# Editing a minibinder against a Kibdelosporangium DUF3710 protein

The binder covered a broad surface of the DUF3710 domain-containing protein from Kibdelosporangium: a sheet bearing both hydrophobic and charged side chains, an exposed strand edge, and the surrounding helices and loops. The 64-residue minibinder laid its first helix across the sheet and paired its first strand with that edge.

Target sequence: MKWFRRRNRDTPTPSGPYDVRDAPDDGVSRLDLGSVRIPVEPGTELRVELSPDHTEVRAVHLQTGLGQCTVSAYAASPAGGLWPEVCSDLLDLPPSMESARAERGEWGREIVGERDGMVIRFIGIDGPGWMVRGVAVTKPSSAAKIAAALRDIMRATIVVRGNDDLPDRTPLPITLPDEMARHL

Starting binder: MTDDEMLALLLEILNEVDREAARKHGLTPEQFAAFDPPYEPGEPRTILKFDPEGRRIEIESIAQ

This is the structural model for those sequences.
Amino acid sequence: MKWFRRRNRDTPTPSGPYDVRDAPDDGVSRLDLGSVRIPVEPGTELRVELSPDHTEVRAVHLQTGLGQCTVSAYAASPAGGLWPEVCSDLLDLPPSMESARAERGEWGREIVGERDGMVIRFIGIDGPGWMVRGVAVTKPSSAAKIAAALRDIMRATIVVRGNDDLPDRTPLPITLPDEMARHL
Amino acid sequence: MTDDEMLALLLEILNEVDREAARKHGLTPEQFAAFDPPYEPGEPRTILKFDPEGRRIEIESIAQ
């Protein structure tokens, strides 16, 4: 049966996030941040967070019309299991969020909580040698919409693990495209 | 809440989450999102704004 379903490239590919080795030829325009290549919708403002000495990029945050989203990749065991551990950690951090709880999502548990009148959602997935974490912050009235938007972003994300021997949980480096890096 | 205040909240939560994970799992700053000293509450961070095409927007989100 698989032979007939794998006829040619016109057959829809599975959704992401993708390991770069399995990245689709899907025509999606992505912002290349080195360790992740992320789709960016028109009207999104990119918020580049620098290290205190301004020598490194710590993260790129996406300001959407619905709120803030951040997608990051981490080194992880090829055996998997990092995202479930992160979920357990998040549930054990009462000072960070009120009412922290697990919900079932597309790739496993998602962690949702509140703080300062905002809703915070963590979405994650294990891949081969990596874990992707998406985080969204928004007003309660937009919580379902930003969760869907974050999942859409993550579905189209490509992860570039690279060959560096990194301990589990190590953030994979962020590198800006040359055009953006010129303006640092 | 403004967009800048919402980002500040996100950064505070992530900093707390990352710091606790480092403590619990014995991680070095280099291993977790803390390659540099951790963000303290109220400490300004340098945030640069870009449009989706990667062009820098005039407004800086925090003072440094």

All structures and binding outcomes here were computational estimates, and none was measured.

## Leu9Val, Ala34Arg and Phe50Tyr

The mutant carrying Leu9Val, Ala34Arg and Phe50Tyr was predicted to be neutral, so the starting design was kept. On the binder's first strand, Tyr50 preserved the backbone pairing with target Leu46 and traded packing against His183 for a hydrogen bond to the Met180 backbone. The shorter Val9 lost target Asp116, and binder Arg34 found no lasting partner.

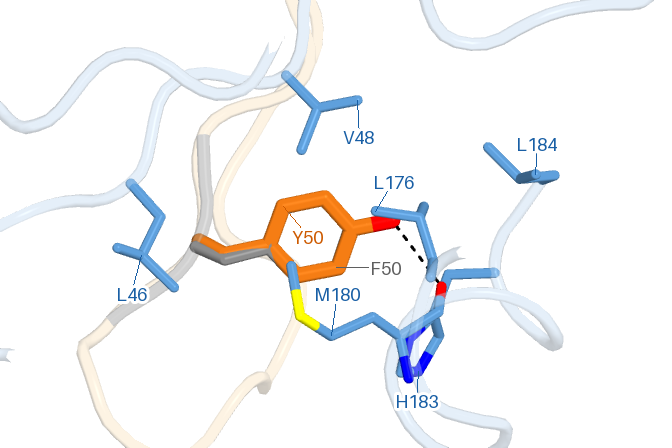
Phe50Tyr is shown near target Leu46, Met180 and His183, with the old side chain gray, the new one orange and target residues blue. Throughout, dashed lines are the polar contacts of just the one model drawn; the text counts only contacts that most of the models share.

## Pro52Phe and Arg56Phe

Together, Pro52Phe and Arg56Phe were predicted to be beneficial, giving a new best design so far. Both lay in the loop between the binder's strands. Phe52 reached target Glu41 and formed a backbone hydrogen bond with Thr44, perhaps helped by the amide hydrogen that proline lacks. Phe56 still rested against target His183, without arginine's hydrogen bond. Either edit could have supplied the gain.

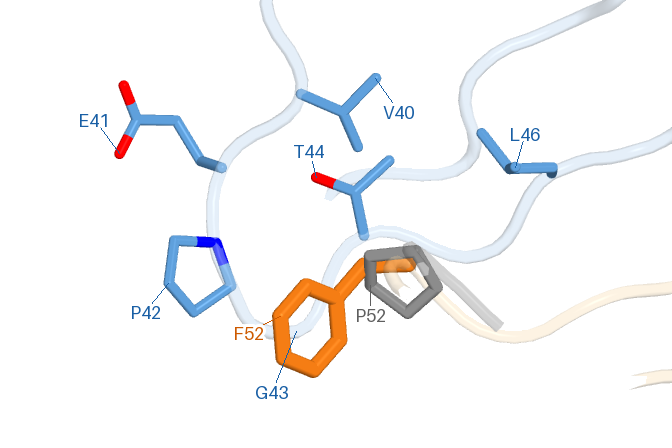
Pro52Phe is shown beside target Glu41, Pro42 and Thr44.

## Tyr39Gln and Phe50Leu

Against this new baseline, Tyr39Gln with Phe50Leu was predicted to be neutral and was set aside. Binder loop residue 39 lost its hydrogen bond to the target's Leu50 backbone and its packing against Pro52 and Arg58. The binder's new Leu50 lost target Val48 but stayed paired with Leu46. Neither aromatic ring appeared indispensable.

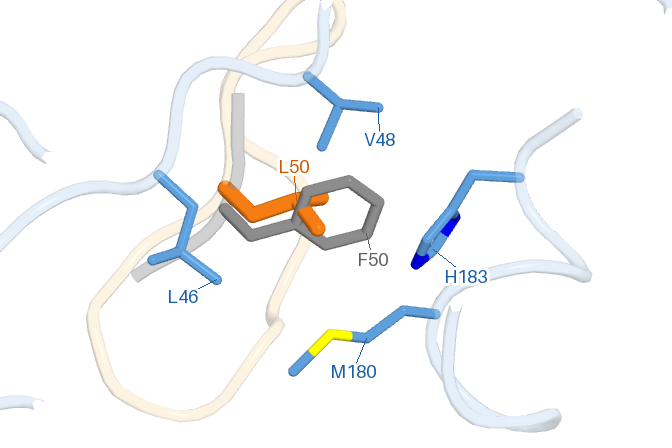
Phe50Leu is shown among target Leu46, Val48, Met180 and His183.

## Leu14Ile, Glu16Arg and Phe35Tyr

Combining Leu14Ile, Glu16Arg and Phe35Tyr made no appreciable predicted difference, and none was retained. In the first helix, Ile14 lost target Phe122, while Arg16 gave up a salt bridge to target Arg115. In the second, Tyr35 hydrogen-bonded to the target's Arg169 backbone and touched Tyr74 and Pro171, possibly offsetting those losses.

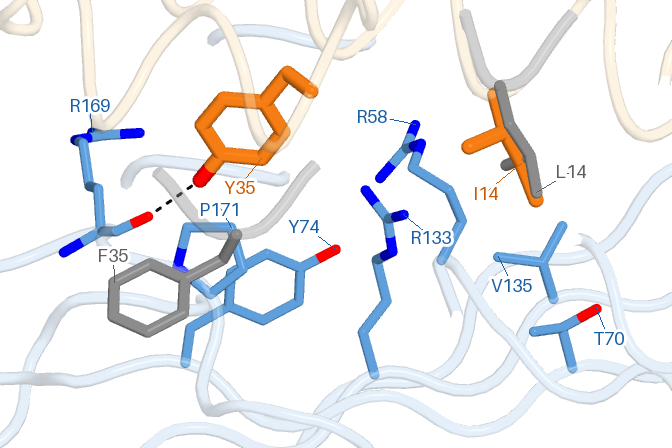
Phe35Tyr and Leu14Ile are shown near target Tyr74, Val135 and Arg169, with the old binder overlaid on the new pose.

## Ile13Tyr, Thr46Ile and Phe50Val

Ile13Tyr, Thr46Ile and Phe50Val were jointly predicted to be deleterious and were dropped. Tyr13 added contacts with target Pro95, Met97 and Phe122, but the binder's strand gave up others. Lacking a hydroxyl, Ile46 could not hydrogen-bond to target His54, and the small Val50 packed only against target Met180. These losses may have outweighed the helix's gains.

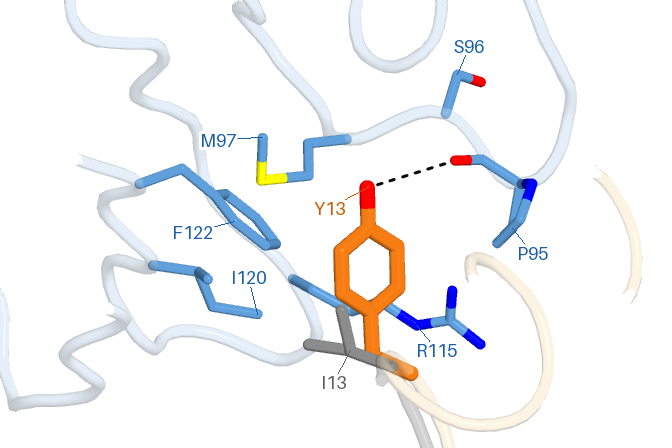
Ile13Tyr is shown with target Pro95, Met97, Arg115 and Phe122.

## Met1Arg, Leu48Val and Gly54Phe

For Met1Arg, Leu48Val and Gly54Phe, the prediction was neutral, leaving the best design so far unchanged. Terminal Arg1 bonded to the target's Asp116 backbone, and binder Val48 maintained the strand pairing. From its loop, Phe54 reached target Leu31, Val40, Leu46 and Met180. The contacts did not explain why this extra hydrophobic packing brought no net benefit.

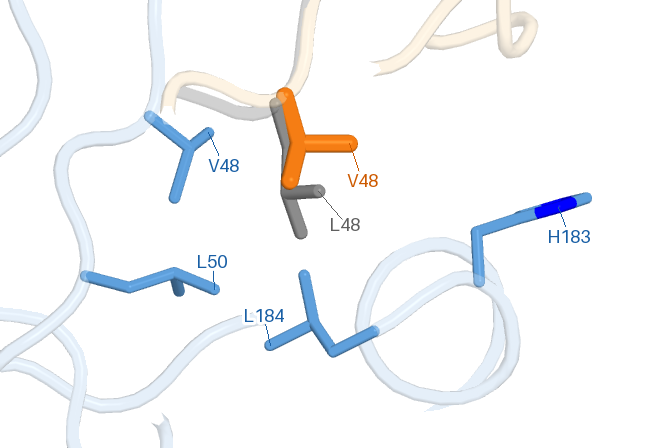
Leu48Val is shown beside target Val48, Leu50 and Leu184.

## Leu14Ile and Tyr39Ala

The Leu14Ile and Tyr39Ala mutant was predicted to be neutral and went no further. Ile14 again kept target Val135 while losing Phe122, and Ala39 only grazed target Arg58. Removing the tyrosine had now been tolerated twice, suggesting that its contacts contributed little.

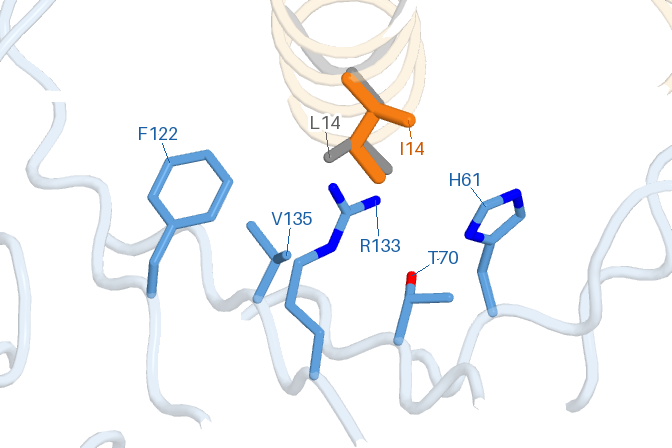
Leu14Ile is shown near target Phe122 and Val135.

## Phe35Met and Phe52Arg

Phe35Met plus Phe52Arg was predicted to be neutral and was not adopted. Met35 packed against target Pro171 instead of Leu166 and Thr170. Arg52 touched target Gly43 but lost the backbone bond to Thr44, so that bond seemed dispensable in this combination.

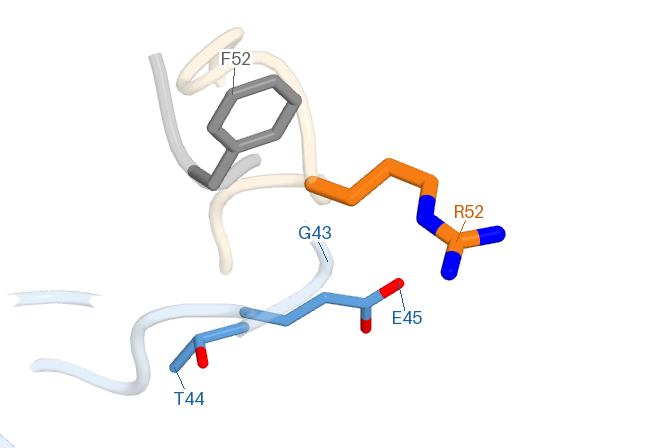
Phe52Arg is shown by target Gly43, Thr44 and Glu45, with the old binder overlaid on the new pose.

## Phe52Lys and Phe56Arg

Introducing Phe52Lys and Phe56Arg was predicted to be deleterious, so both phenylalanines stayed. Lys52 kept target Glu41 and Pro42 but lost Thr44, while Arg56 regained its bond to the target's His183 backbone. Because a positive charge at 52 had just been tolerated, Arg56 was the likelier cause, although it was not tested alone.

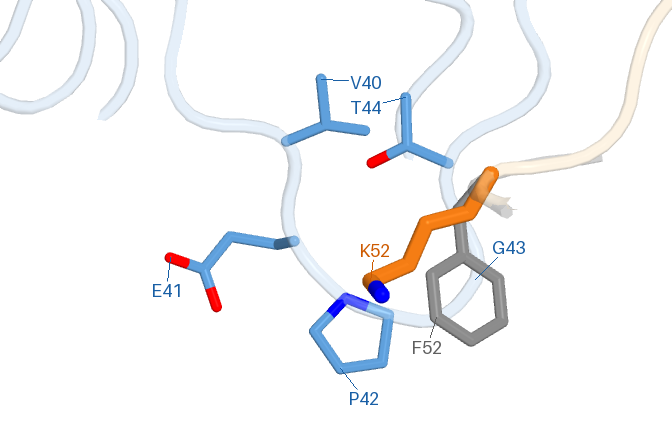
Phe52Lys is shown alongside target Glu41, Pro42 and Thr44.

## Lys24Arg, Leu27Ser and Asp51Tyr

The combination of Lys24Arg, Leu27Ser and Asp51Tyr was predicted to be deleterious and was discarded. Late in the first helix, Arg24 kept the salt bridge to target Asp89 and added one to Asp92. Binder Ser27 made no stable contact. Tyr51 met target Glu45, but neighboring Phe52 lost packing against target Pro42 and Thr44, hinting at a disturbed loop.

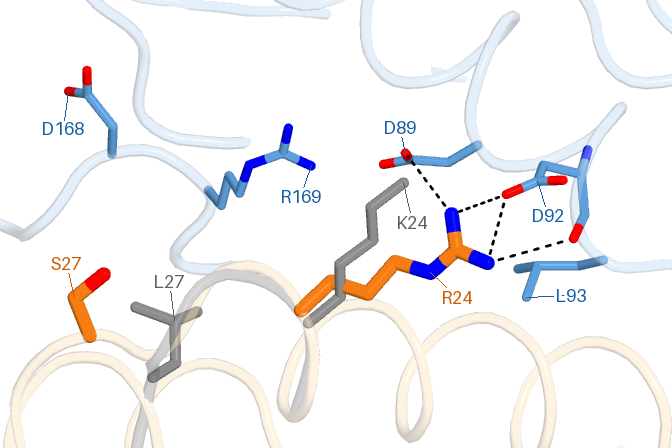
Lys24Arg and Leu27Ser are shown with target Asp89, Asp92 and Asp168.

## Lys24Arg, Leu27His and Phe56Tyr

Lys24Arg, Leu27His and Phe56Tyr were predicted to be beneficial, and this mutant became the best design so far. Arginine's broad guanidinium group suits clustered acids, and Arg24 again bridged target Asp89 and Asp92 and bonded to the latter's backbone. Binder His27 had no consistent partner, while Tyr56 stayed against target His183. The same arginine contacts had appeared in the preceding mutant, so the accompanying edits evidently mattered.

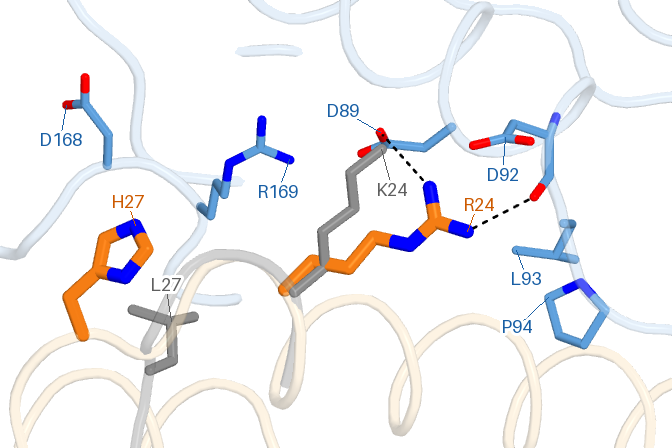
Lys24Arg and Leu27His are shown with target Asp89, Asp92 and Asp168.

## Leu7Arg, Glu12Val and Asp51Met

Relative to the updated design, Leu7Arg, Glu12Val and Asp51Met were predicted to be strongly deleterious and were rejected. In the first helix, Leu7 had packed against target Arg47, His61 and Gln68. Arginine lost His61 and brought a positive charge close to Arg47, and the binder shifted. Repulsion was a plausible cause, though removing binder Asp51, which scarcely met the target, might also have unsettled its loop. Position 12 remained peripheral.

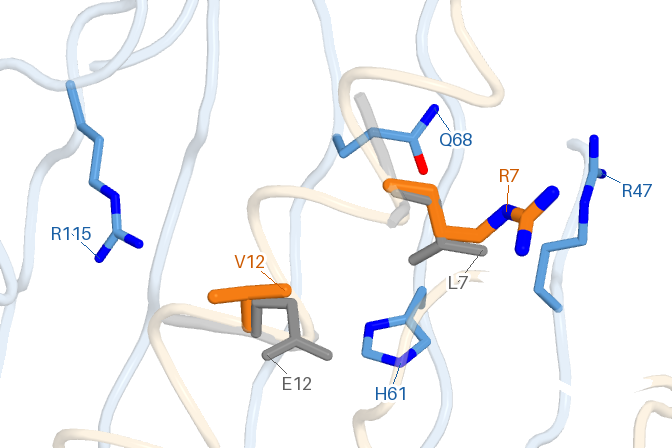
Leu7Arg and Glu12Val are shown with target Arg47, His61, Gln68 and Arg115.

## Met6Leu and Leu7Phe

Pairing Met6Leu with Leu7Phe was predicted to be deleterious, and neither was kept. Both helix positions retained their partners, and Leu6 added target Thr138. However, binder Asp3 lost its hydrogen bond to target Gln63, and binder Leu14 lost target Phe122. The new shapes may have changed how the helix sat on the sheet.

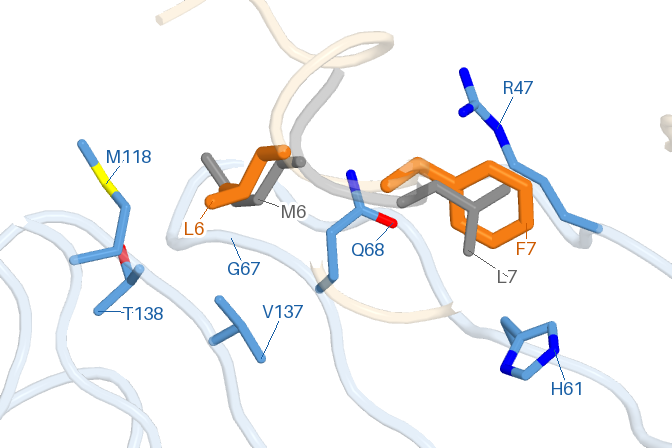
Met6Leu and Leu7Phe are shown among target Arg47, His61, Met118 and Val137.

## Arg24Lys and Phe52Pro

The reversions Arg24Lys and Phe52Pro were predicted to be deleterious and were not carried forward. Lys24 held target Asp89 but lost Asp92. Binder Pro52 lost target Glu41, Pro42 and the backbone bond to Thr44. This suggested that at least one of the two earlier edits had been useful.

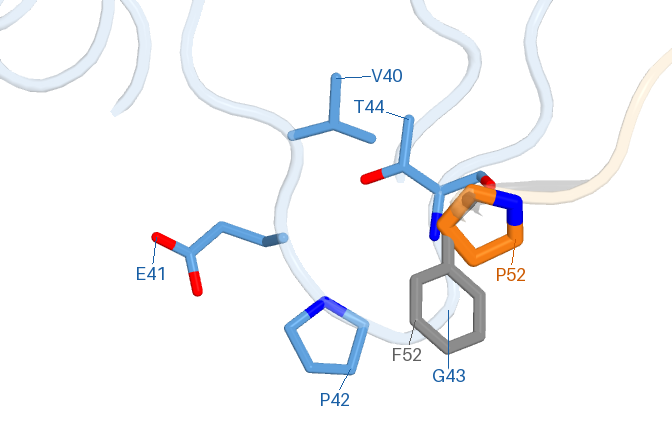
Phe52Pro is shown beside target Glu41, Pro42 and Thr44.

## Leu11Gln, Thr46Ile and Tyr56Arg

With Leu11Gln, Thr46Ile and Tyr56Arg, the predicted effect was strongly deleterious, and the best design so far stood. In the first helix, polar Gln11 hydrogen-bonded to target Glu49 but lost His61. Ile46 again forfeited the bond to target His54, while Arg56 recovered its bond to target His183. Both had featured in earlier unfavorable mutants, though their separate costs remained unknown.

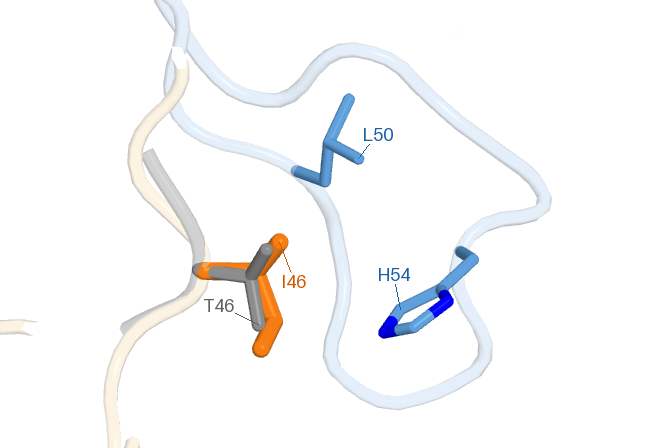
Thr46Ile is shown next to target Leu50 and His54.

## Leu14Lys, His25Asn and Gln64Arg

Leu14Lys, His25Asn and Gln64Arg were predicted to be deleterious and were left behind. Lys14 lost the packing against target Phe122 and Val135, a hydrophobic patch probably ill suited to a charge. Asn25 lost the hydrogen bond to target Asp89. Terminal Arg64 gained a salt bridge to target Asp116 but approached the like-charged Arg115.

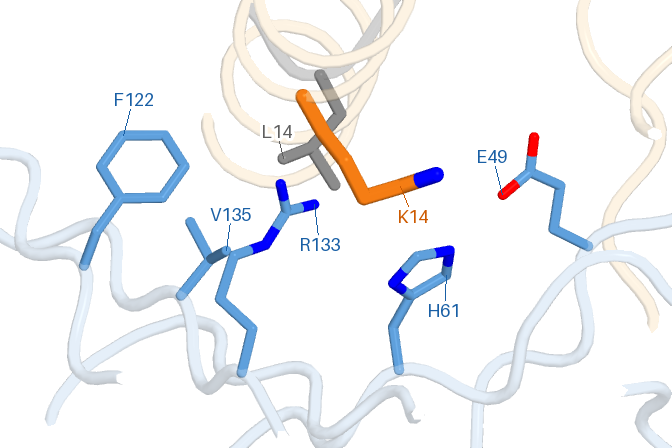
Leu14Lys is shown with target Glu49, Phe122, Arg133 and Val135.

## Tyr39Trp and Leu48Lys

The Tyr39Trp and Leu48Lys mutant was predicted to be deleterious and was not retained. Trp39 preserved the loop's packing but lost the bond to the target's Leu50 backbone. Lys48 stayed paired and added a bond to the target's His183 backbone, yet placing a charge beside target Leu50 and Leu184 may have been costly.

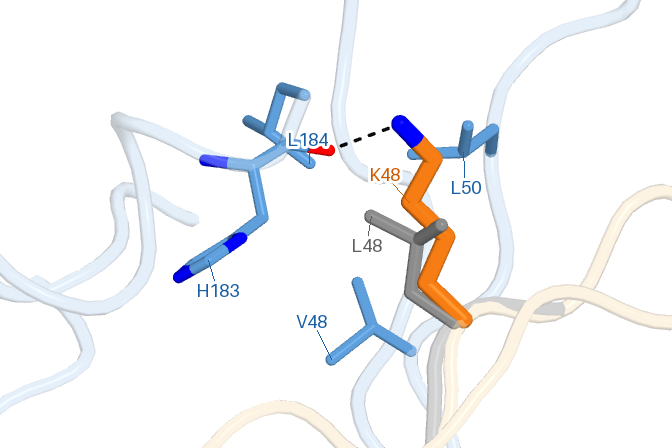
Leu48Lys is shown among target Val48, Leu50, His183 and Leu184.

## The resulting design

The best design overall carried Lys24Arg, Leu27His, Pro52Phe and Arg56Tyr. Together these were predicted to be strongly beneficial relative to the start, and the interface was modelled with confidence.

Final binder: MTDDEMLALLLEILNEVDREAARRHGHTPEQFAAFDPPYEPGEPRTILKFDFEGRYIEIESIAQ

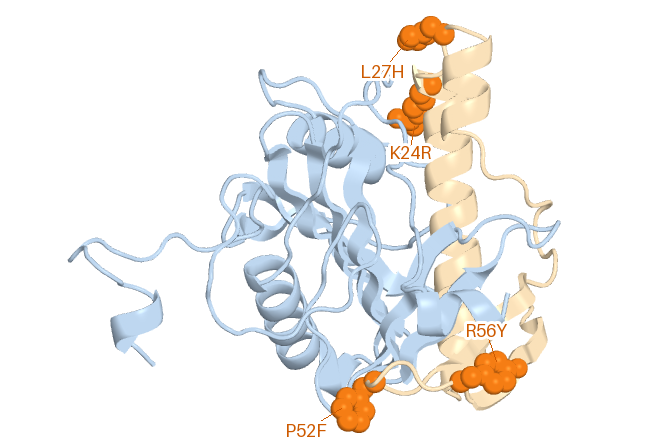
The final complex is shown with the target pale blue, the binder pale orange and the changed side chains as orange spheres.

## What this target wanted from a binder

The predictions favored a helix presenting aliphatic side chains at binder positions 7, 10, 11, 13 and 14 to the target's sheet, with Arg24 and His25 meeting the acidic patch around target Asp89. They also favored strand pairing through binder positions 46, 48 and 50, with threonine at 46 and hydrophobic residues at the other two. In the following loop, aromatics at 52 and 56 fared best, although 52 tolerated arginine in one mutant.

The predictions argued against positive charge at binder positions 7, 14, 48 and 56, phenylalanine at 7, glutamine at 11, isoleucine at 46, and replacing Asp51. Every mutant combined edits, so each preference remained an inference.